Side-chain replacements in a minibinder against an MI domain-containing protein

The target is an MI domain-containing protein from rosids, with the sequence: MAKGFSRVDQDAFKGGSDRIGGDLPRYKKDTVTIIQEYFLSDDILELIRSLENLGSLEYNSVFLKKLITLAMDRKNKEKEMASVLLSALHMEMFSTEDFINGFIMLLEST

The starting design is an 82-residue minibinder: SLKEPLKKFDAIVALISQFVDKLIATDEVNPEPDLDIIDFLIIIAREMFKNHPKEYEYYRKKLLENKRIAEETAAKKAAARQ

In silico complex, binder last:
């Protein structure tokens, strides 16, 4: 049973994001927690510390998408908190490409 | 500096314009497009350009014009199904 279903050759699928780095699913889970805690605490410095501990620079557009998605489900206070956060971080965390790729992902998930 | 926010919002407006052009080109009436993202982009622009009111007003106007076009397109499609 287990031996017949072993498909380790899926590593030949070069673009498998679930397997590359091995930390994208954890990054998605941890960023939800970090953002939800930010909406409760209004503490930008603690959010920055939490993101630095994740150390996942290749996932900046994923963070942007998640922040906007969560804020859009919230009241205007959280939307303003998200905009303040983006204004504070955008020069240091997001290239223009990161920024645009995040919004492309948002628009595609309609 | 102002260079980076301008570059980002020039690219954002281009992206939104492409999205609206796609809505115009399709015959299929989808559920009303999520225009709340345009409202949210205006909130973000207000923060990024809080010390640069001319630039904020420029992008706010661009985003609102795209929102109006998308709303008119959706209304025309809904009326055509009457």
């Amino acid at each position: 049973m287990a031996k017949g279903f072993s498909r380790v050759d899926q590593d030949a699928f070069k673009g498998g994001s679930d397997r590359i780095g091995g930390d994208l699913p954890r990054y998605k889970k941890d960023t939800v927690t970090i953002i939800q805690e930010y909406f409760l605490s209004d503490d930008i410095l603690e959010l920055i510390r939490s993101l630095e501990n994740l150390g996942s620079l290749e996932y900046n557009s994923v963070f942007l998408k998640k922040l906007i998605t969560l804020a859009m489900d919230r009241k205007n206070k959280e939307k303003e908190m998200a905009s303040v956060l983006l204004s504070a971080l955008h020069m240091e965390m997001f290239s223009t490409e990161d920024f645009i790729n995040g919004f492309i992902m948002l628009l595609e998930s309609t | 500096s102002l260079k980076e926010p301008l570059k980002k919002f020039d690219a954002i407006v281009a992206l939104i314009s492409q999205f609206v052009d796609k809505l115009i080109a399709t015959d299929e009436v989808n559920p009303e497009p999520d225009l709340d993202i345009i409202d949210f982009l205006i909130i973000i622009a207000r923060e990024m350009f809080k010390n640069h009111p001319k630039e904020y007003e420029y992008y706010r106007k661009k985003l609102l014009e795209n929102k109006r076009i998308a709303e008119e397109t959706a209304a025309k499609k809904a009326a055509a199904r009457q």

All structures and outcomes here are computed: a prediction, not an assay, decides how each mutant fares.

The first mutant changes binder glutamate 47 to tyrosine. Glu47, on the binder's second helix, lies against target Ser83 and Val84 and has a backbone hydrogen bond with Ser87. The Tyr47 variant is predicted to bind the target far worse, so the starting design remains the running best. No reliable bound structure emerges, but a bulky ring may fit poorly against this small, partly polar patch.

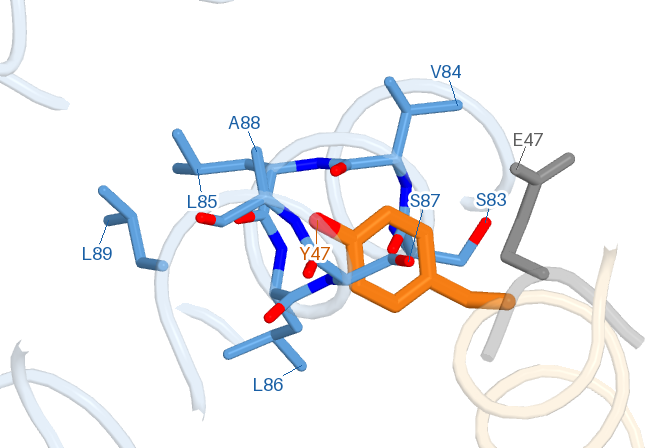
Glutamate 47 to tyrosine, overlaid on the earlier pose, with the old side chain gray, the new one orange and target residues, including Ser83, Val84 and Ser87, blue. Here and below, any dashes link polar atoms that lie close in one sampled model; the discussion ignores those that don't recur across predictions.

On the binder's first helix, alanine 11 to leucine enlarges a residue that touches target Ile100. Once Leu11 is in the sequence, affinity is expected to be much lower. The binder can no longer be placed with confidence. The helix probably passes so close to Ile100 that a methyl group fits where leucine cannot.

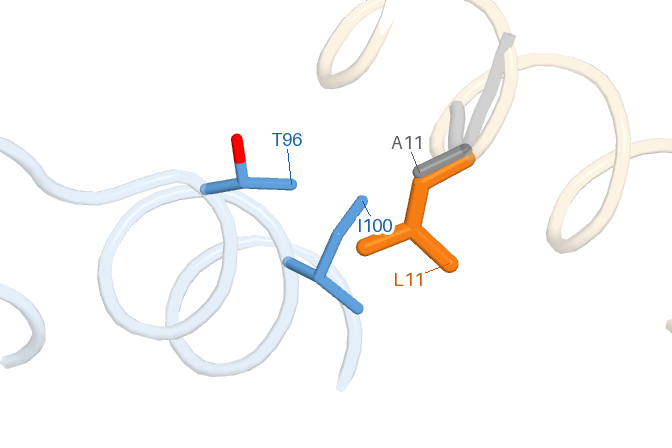
Alanine 11 to leucine, overlaid on the earlier pose beside target Thr96 and Ile100.

Isoleucine 12 to tyrosine alters the neighboring binder residue, which nestles among target Phe99, Ile100 and Phe103. For predicted binding, this replacement is highly detrimental. The mutant's position on the target is uncertain, though a likely difficulty is fitting a large, rigid ring into a hydrophobic space that suits a compact branched chain.

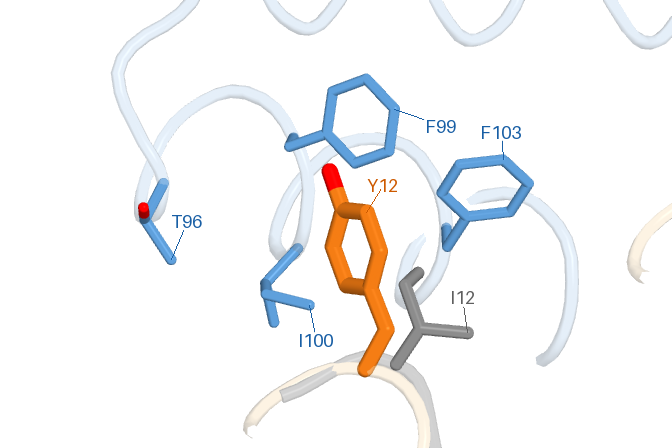
Isoleucine 12 to tyrosine, overlaid on the earlier pose with target Phe99, Ile100 and Phe103.

The next mutant changes lysine 8 to tyrosine in the binder's first helix. Lys8 hydrogen bonds to target His90 and to the backbone of His90 and Phe94, while resting against His90, Thr96 and Phe99. The Tyr8 variant is modelled to bind about as well, and it is not kept. The ring meets target His90, Phe99 and Phe103 without the hydrogen bonds. Binder Ile43 gains contact with target Lys79, while binder Ile12, Phe19 and Met48 give up some packing. The new nonpolar contact seems roughly to repay the losses.

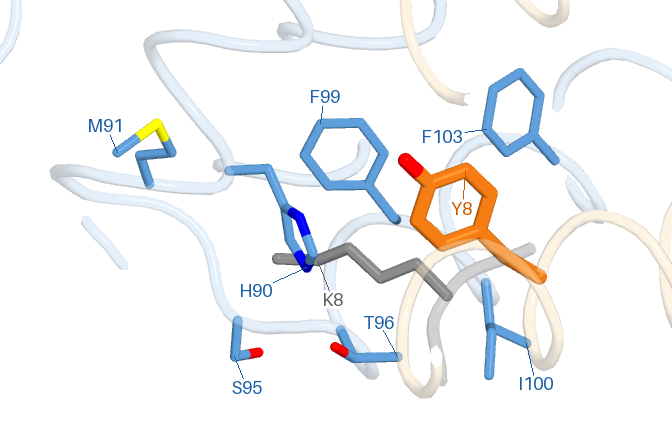
Lysine 8 to tyrosine, with target His90, Thr96, Phe99 and Phe103.

Methionine 48 to asparagine replaces a residue of the binder's second helix that reaches target Leu86, Ser87, His90 and Phe99. With Asn48 in place, computed affinity falls sharply. There is no trustworthy complex to inspect, but a short polar amide is unlikely to cover Leu86 and Phe99 as the long, flexible methionine does.

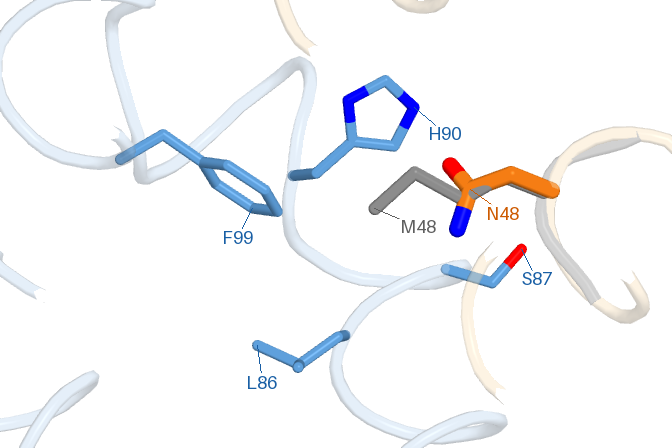
Methionine 48 to asparagine, overlaid on the earlier pose with target Leu86, Ser87, His90 and Phe99.

Isoleucine 43 to valine trims a side chain on the same helix that only grazes target Lys79, Glu80 and Ser83. As far as modelled binding goes, the replacement is very harmful. The mutant finds no dependable position on the target, and such faint original contacts do not explain so large a loss.

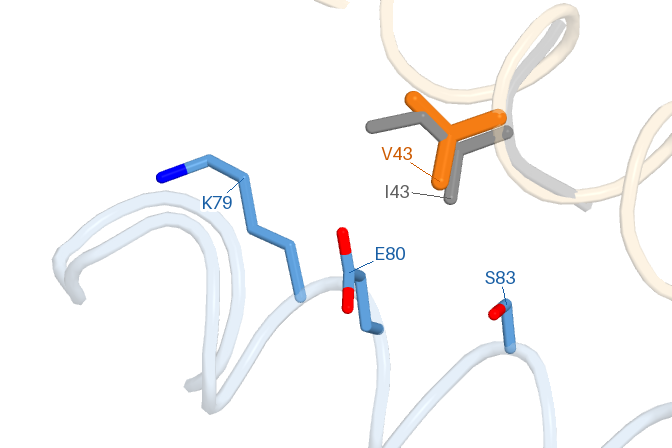
Isoleucine 43 to valine, overlaid on the earlier pose near target Lys79, Glu80 and Ser83.

Glutamine 18 to glutamate adds a negative charge to the binder's first helix, at a position with no consistent target contact. The Glu18 variant is predicted to bind far worse. Glutamate makes no lasting contact either, so the interface offers no explanation, although an effect of charge on the binder's own fold is possible.

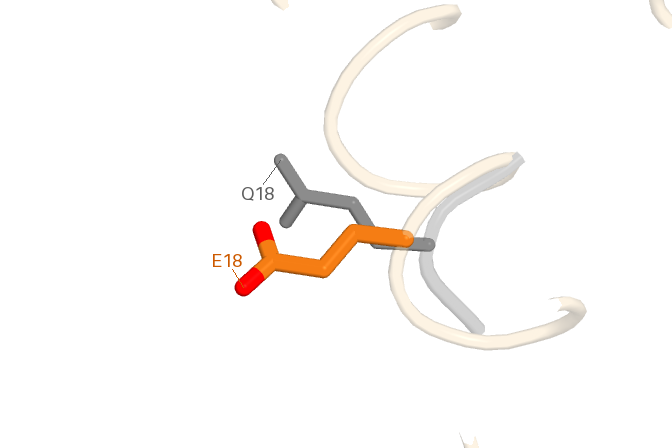
Glutamine 18 to glutamate, with no target residue near enough to be drawn.

Isoleucine 44 to phenylalanine, still made in the starting design, enlarges a second-helix residue that sits on target Ser83 and Leu86. Once Phe44 is in the sequence, predicted affinity is higher, and this mutant becomes the running best. Phe44 keeps both partners, reaches target Phe99 and adds a backbone hydrogen bond with Ser83. Nearby, binder Phe40 trades target Ala71 and Met72 for Ala82 and Leu86, binder Ile43 settles against target Lys79, and binder Met48 leaves target Leu86. The ring probably fills hydrophobic space that isoleucine leaves open.

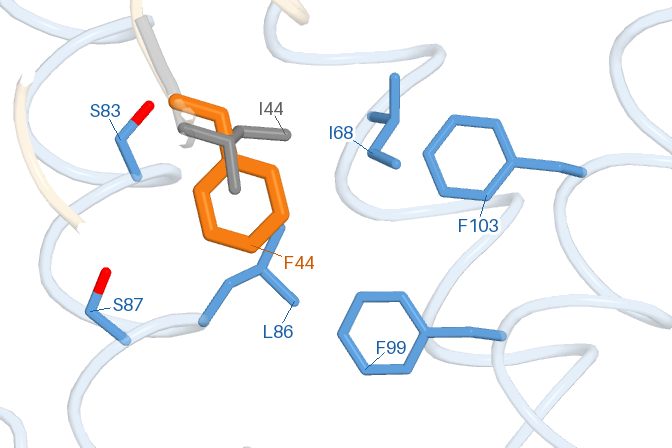
Isoleucine 44 to phenylalanine, with target Ser83, Leu86, Phe99 and Phe103.

With Phe44 carried forward, the next mutant changes binder glutamate 47 to lysine. Here Glu47 rests on target Ser83 and Val84. The charge reversal is strongly detrimental to computed binding. Lys47 touches target Ser87 instead, and the binder shifts, so that its Glu4, Pro5 and Lys7 lose their packing against target Met91, His90 and Thr96, respectively. Since tyrosine also fares badly, glutamate's shape or charge seems to matter, though it has no salt bridge to the target.

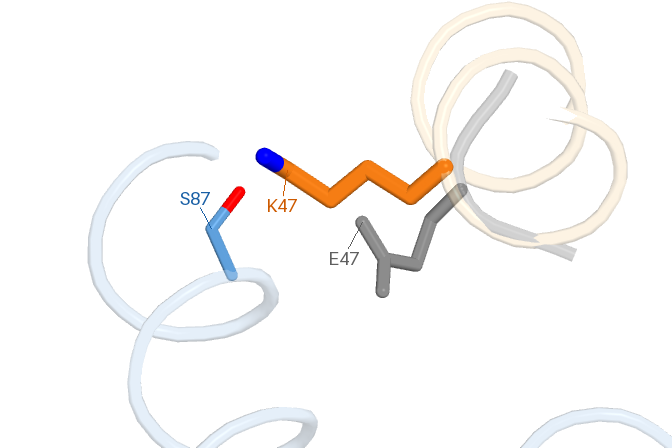
Glutamate 47 to lysine, with the two binders superimposed beside target Ser87.

Isoleucine 37 to valine shortens a residue early in the binder's second helix that contacts target Met72 and Leu106. The Val37 variant is expected to bind about as well, and the running best keeps isoleucine. Valine retains those partners and also touches target Phe103 and Leu107, which suggests that either branched hydrophobic side chain covers this patch adequately.

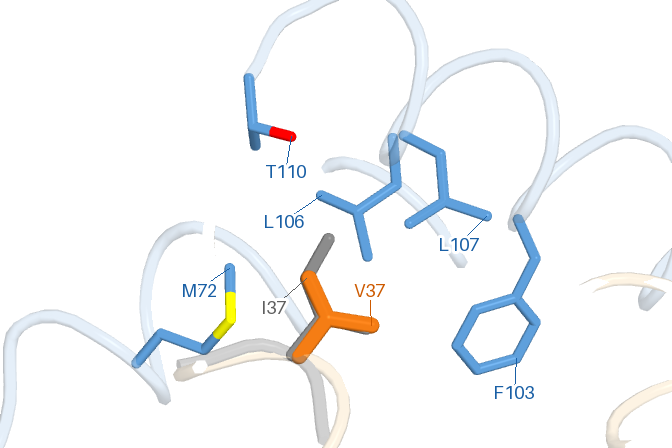
Isoleucine 37 to valine, with target Met72, Phe103, Leu106 and Leu107.

Isoleucine 12 to phenylalanine returns to the binder's first helix, where Ile12 now lies against target Phe99 and Phe103. With Phe12 present, modelled affinity is far lower. The ring keeps only Phe103 and the binder moves, losing packing at its Glu4 and Lys7 and the hydrogen bond from its Lys8 to the backbone of target His90. Phenylalanine lacks tyrosine's hydroxyl yet also does poorly, so ring bulk is the likelier problem for both.

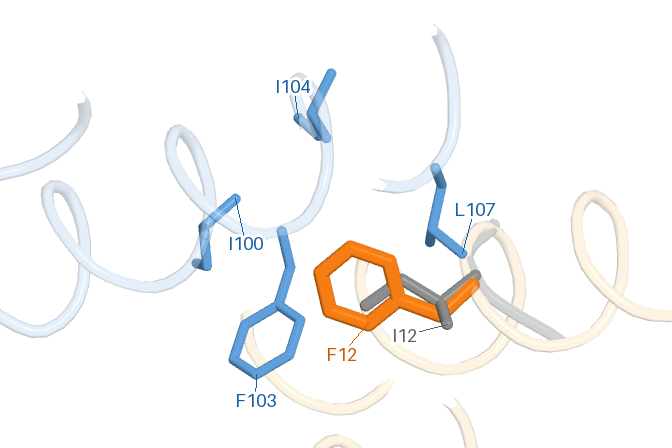
Isoleucine 12 to phenylalanine, with the binders superimposed near target Ile100, Phe103, Ile104 and Leu107.

Leucine 41 to phenylalanine changes a residue of the binder's second helix that leans on target Phe103. In terms of predicted binding, the replacement is severely detrimental. Phe41 still meets Phe103, and binder Glu4 gains a hydrogen bond to target Thr96, but binder Ile12 and Phe19 lose target Phe99 and Leu107, respectively. The larger ring may push part of the first helix out of place.

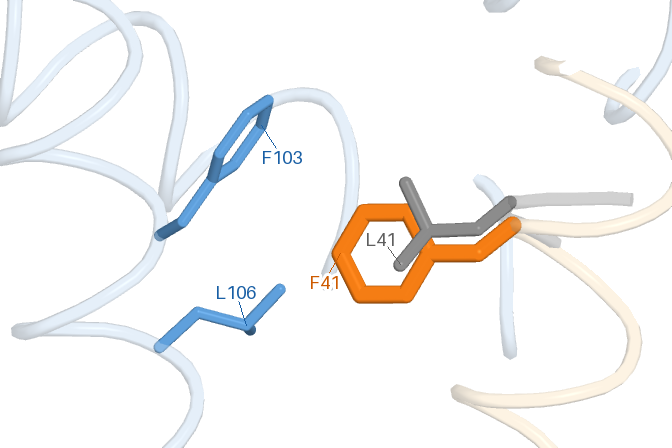
Leucine 41 to phenylalanine, with target Phe103 and Leu106.

Phenylalanine 44 to glutamate puts a charge where the binder covers target Ser83, Leu86 and Phe99 and has a backbone hydrogen bond with Ser83. The Glu44 variant is computed to bind much worse. The binder adopts a different pose, with Glu44 against target Leu107. Burying a carboxylate among nonpolar side chains is costly, which probably rules out the original arrangement.

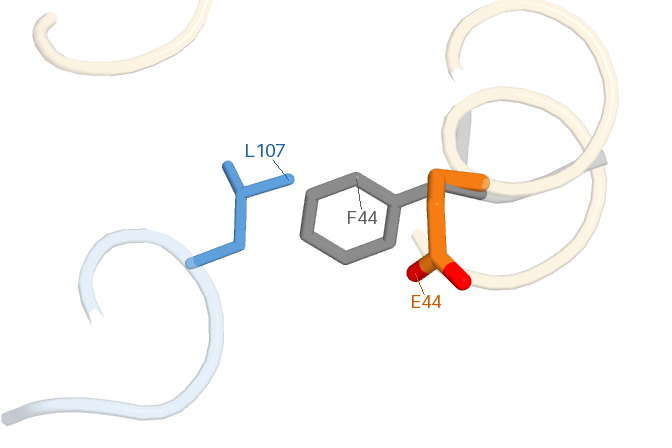
Phenylalanine 44 to glutamate, with the binders superimposed beside target Leu107.

In lysine 8 to leucine, the outgoing binder residue hydrogen bonds with target His90 and the Phe94 backbone and lies along His90, Thr96 and Phe99. Once Leu8 is in the sequence, affinity is predicted to be higher, and the running best now carries Leu8 and Phe44. Leucine contacts target His90 and Phe99 without those hydrogen bonds. Binder Glu4 gains a hydrogen bond to target Thr96, and binder Phe40 and Phe44 reach target Met72 and Phe103, respectively, while some first-helix packing is lost. Lysine's polar bonds appear dispensable, and leucine may fit more neatly than tyrosine, although tyrosine was tried without Phe44.

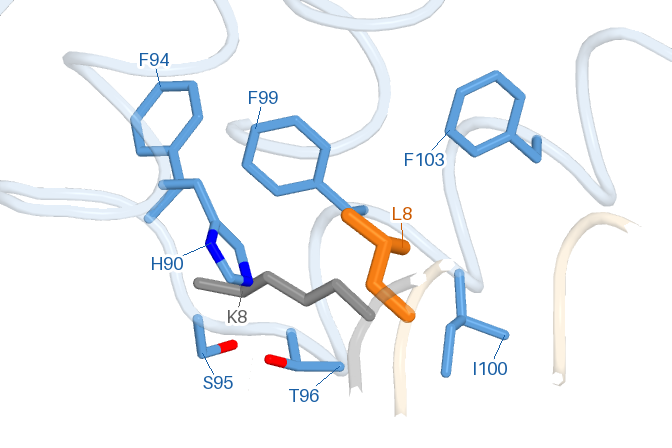
Lysine 8 to leucine, with target His90, Phe94, Thr96 and Phe99.

Proline 33 to leucine alters the start of the binder's second helix, where Pro33 has no regular partner on the target. For computed binding, the replacement is neutral, and proline stays. Leu33 finds no partner either, and binder Leu8 slips away from target His90. The side chain probably lies too far out to add useful packing.

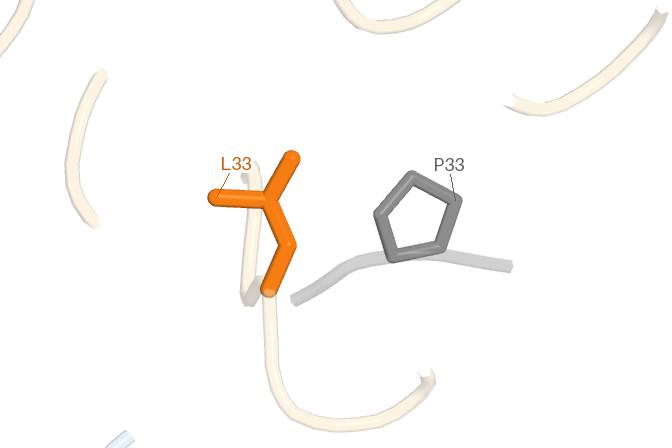
Proline 33 to leucine, with no target residue close enough to show.

Phenylalanine 40 to tyrosine adds a hydroxyl to a second-helix ring surrounded by target Ile68, Met72, Lys79, Ala82 and Leu86. The Tyr40 variant is predicted to bind about as well, so it is not carried forward. Tyrosine occupies much the same pocket, exchanging Ala82 for Ala71 and Ser83, and hydrogen bonds to the target backbone at Lys79 and Ser83. Binder Leu8 also reaches target Phe103. The new bonds may only repay the cost of taking the hydroxyl out of water.

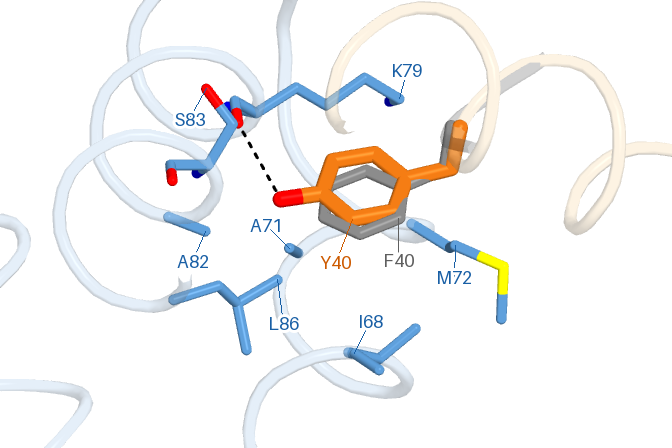
Phenylalanine 40 to tyrosine, with target Ile68, Met72, Lys79, Ser83 and Leu86.

Phenylalanine 19 to threonine places a small polar residue on the binder's first helix, where the ring touches target Leu107. With Thr19 in the sequence, expected affinity is essentially unchanged, and the running best stands. Threonine only brushes Leu107, so the ring's contact seems to contribute little.

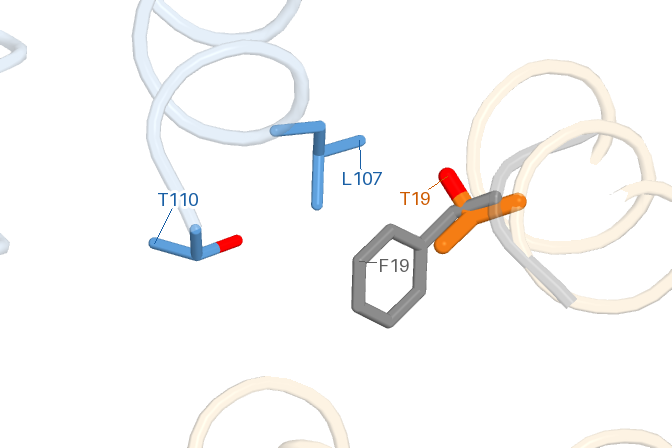
Phenylalanine 19 to threonine, with target Leu107 and Thr110.

Phenylalanine 19 to serine swaps the same binder ring, still on target Leu107, for an even smaller side chain. As far as predicted binding goes, this is also neutral, and Phe19 stays. Ser19 hardly reaches Leu107, while binder Pro33 gains target Thr110 and binder Leu8 loses target His90. Together, the two mutants suggest a tolerant position at the rim of the interface.

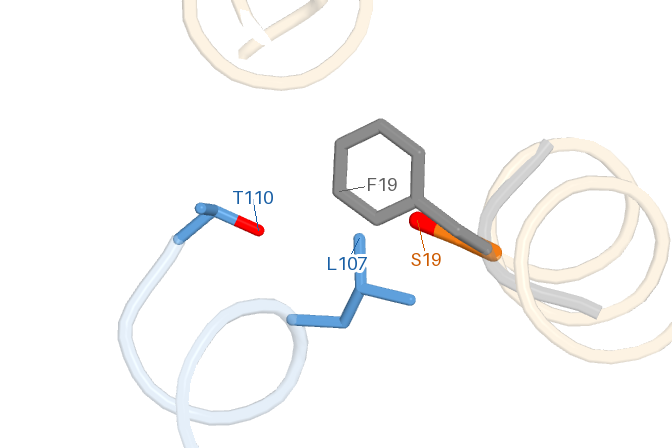
Phenylalanine 19 to serine, with target Leu107 and Thr110.

Aspartate 34 to leucine removes a charge near the start of the binder's second helix, at a residue with no persistent target contact. The Leu34 variant is predicted to bind the target better and becomes the running best. Leucine itself only skims target Leu107 and Thr110, but binder Phe19 gains target Glu108 and binder Pro33 gains target Thr110, while binder Leu8 loses target His90. A nonpolar side chain may let this edge sit closer to the target, though its light contacts leave the reason uncertain.

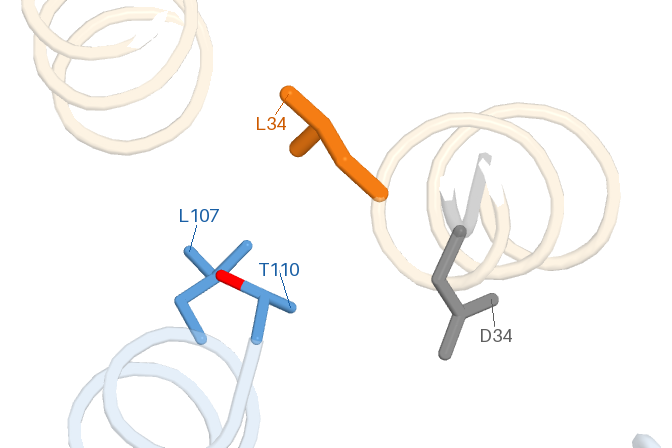
Aspartate 34 to leucine, with the binders superimposed near target Leu107 and Thr110.

The best design overall combines isoleucine 44 to phenylalanine, lysine 8 to leucine and aspartate 34 to leucine. Its interface is modelled with confidence, and it is predicted to bind far better than the start. Its sequence is: SLKEPLKLFDAIVALISQFVDKLIATDEVNPEPLLDIIDFLIIFAREMFKNHPKEYEYYRKKLLENKRIAEETAAKKAAARQ

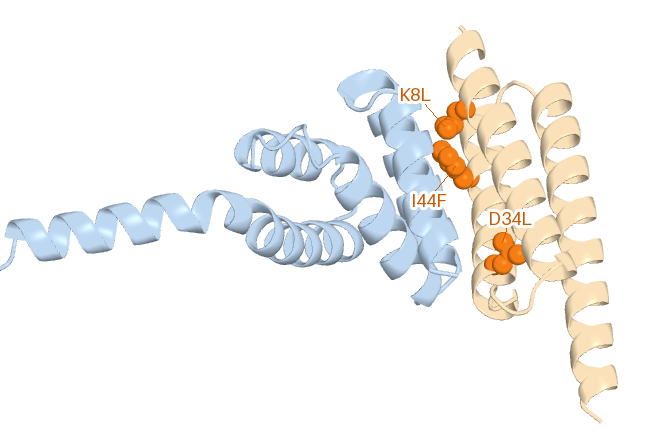
The whole final complex, with the target pale blue, the binder pale orange and the side chains that differ from the start as orange spheres.

The predictions favor two binder helices that lay closely fitted nonpolar side chains across target Leu86, Phe99, Ile100, Phe103 and Leu107. On the binder's second helix, they favor phenylalanine at 44, leucine at 41 and methionine at 48. Position 40 accepts phenylalanine or tyrosine in the pocket by target Ile68 and Met72, and position 37 accepts isoleucine or valine. On the first helix, they favor leucine at 8, a small alanine at 11 and a branched isoleucine at 12. Toward the edges, leucine is preferred to aspartate at binder position 34, glutamate is worth keeping at 47, and positions 19 and 33 tolerate the replacements tried.

The predictions argue against extra bulk at binder positions 11, 12 and 41, a charged or short polar side chain at 44 or 48, and tyrosine or lysine at 47. They also disfavor valine at 43 and glutamate at 18, so a residue with little or no target contact should not be assumed free to change.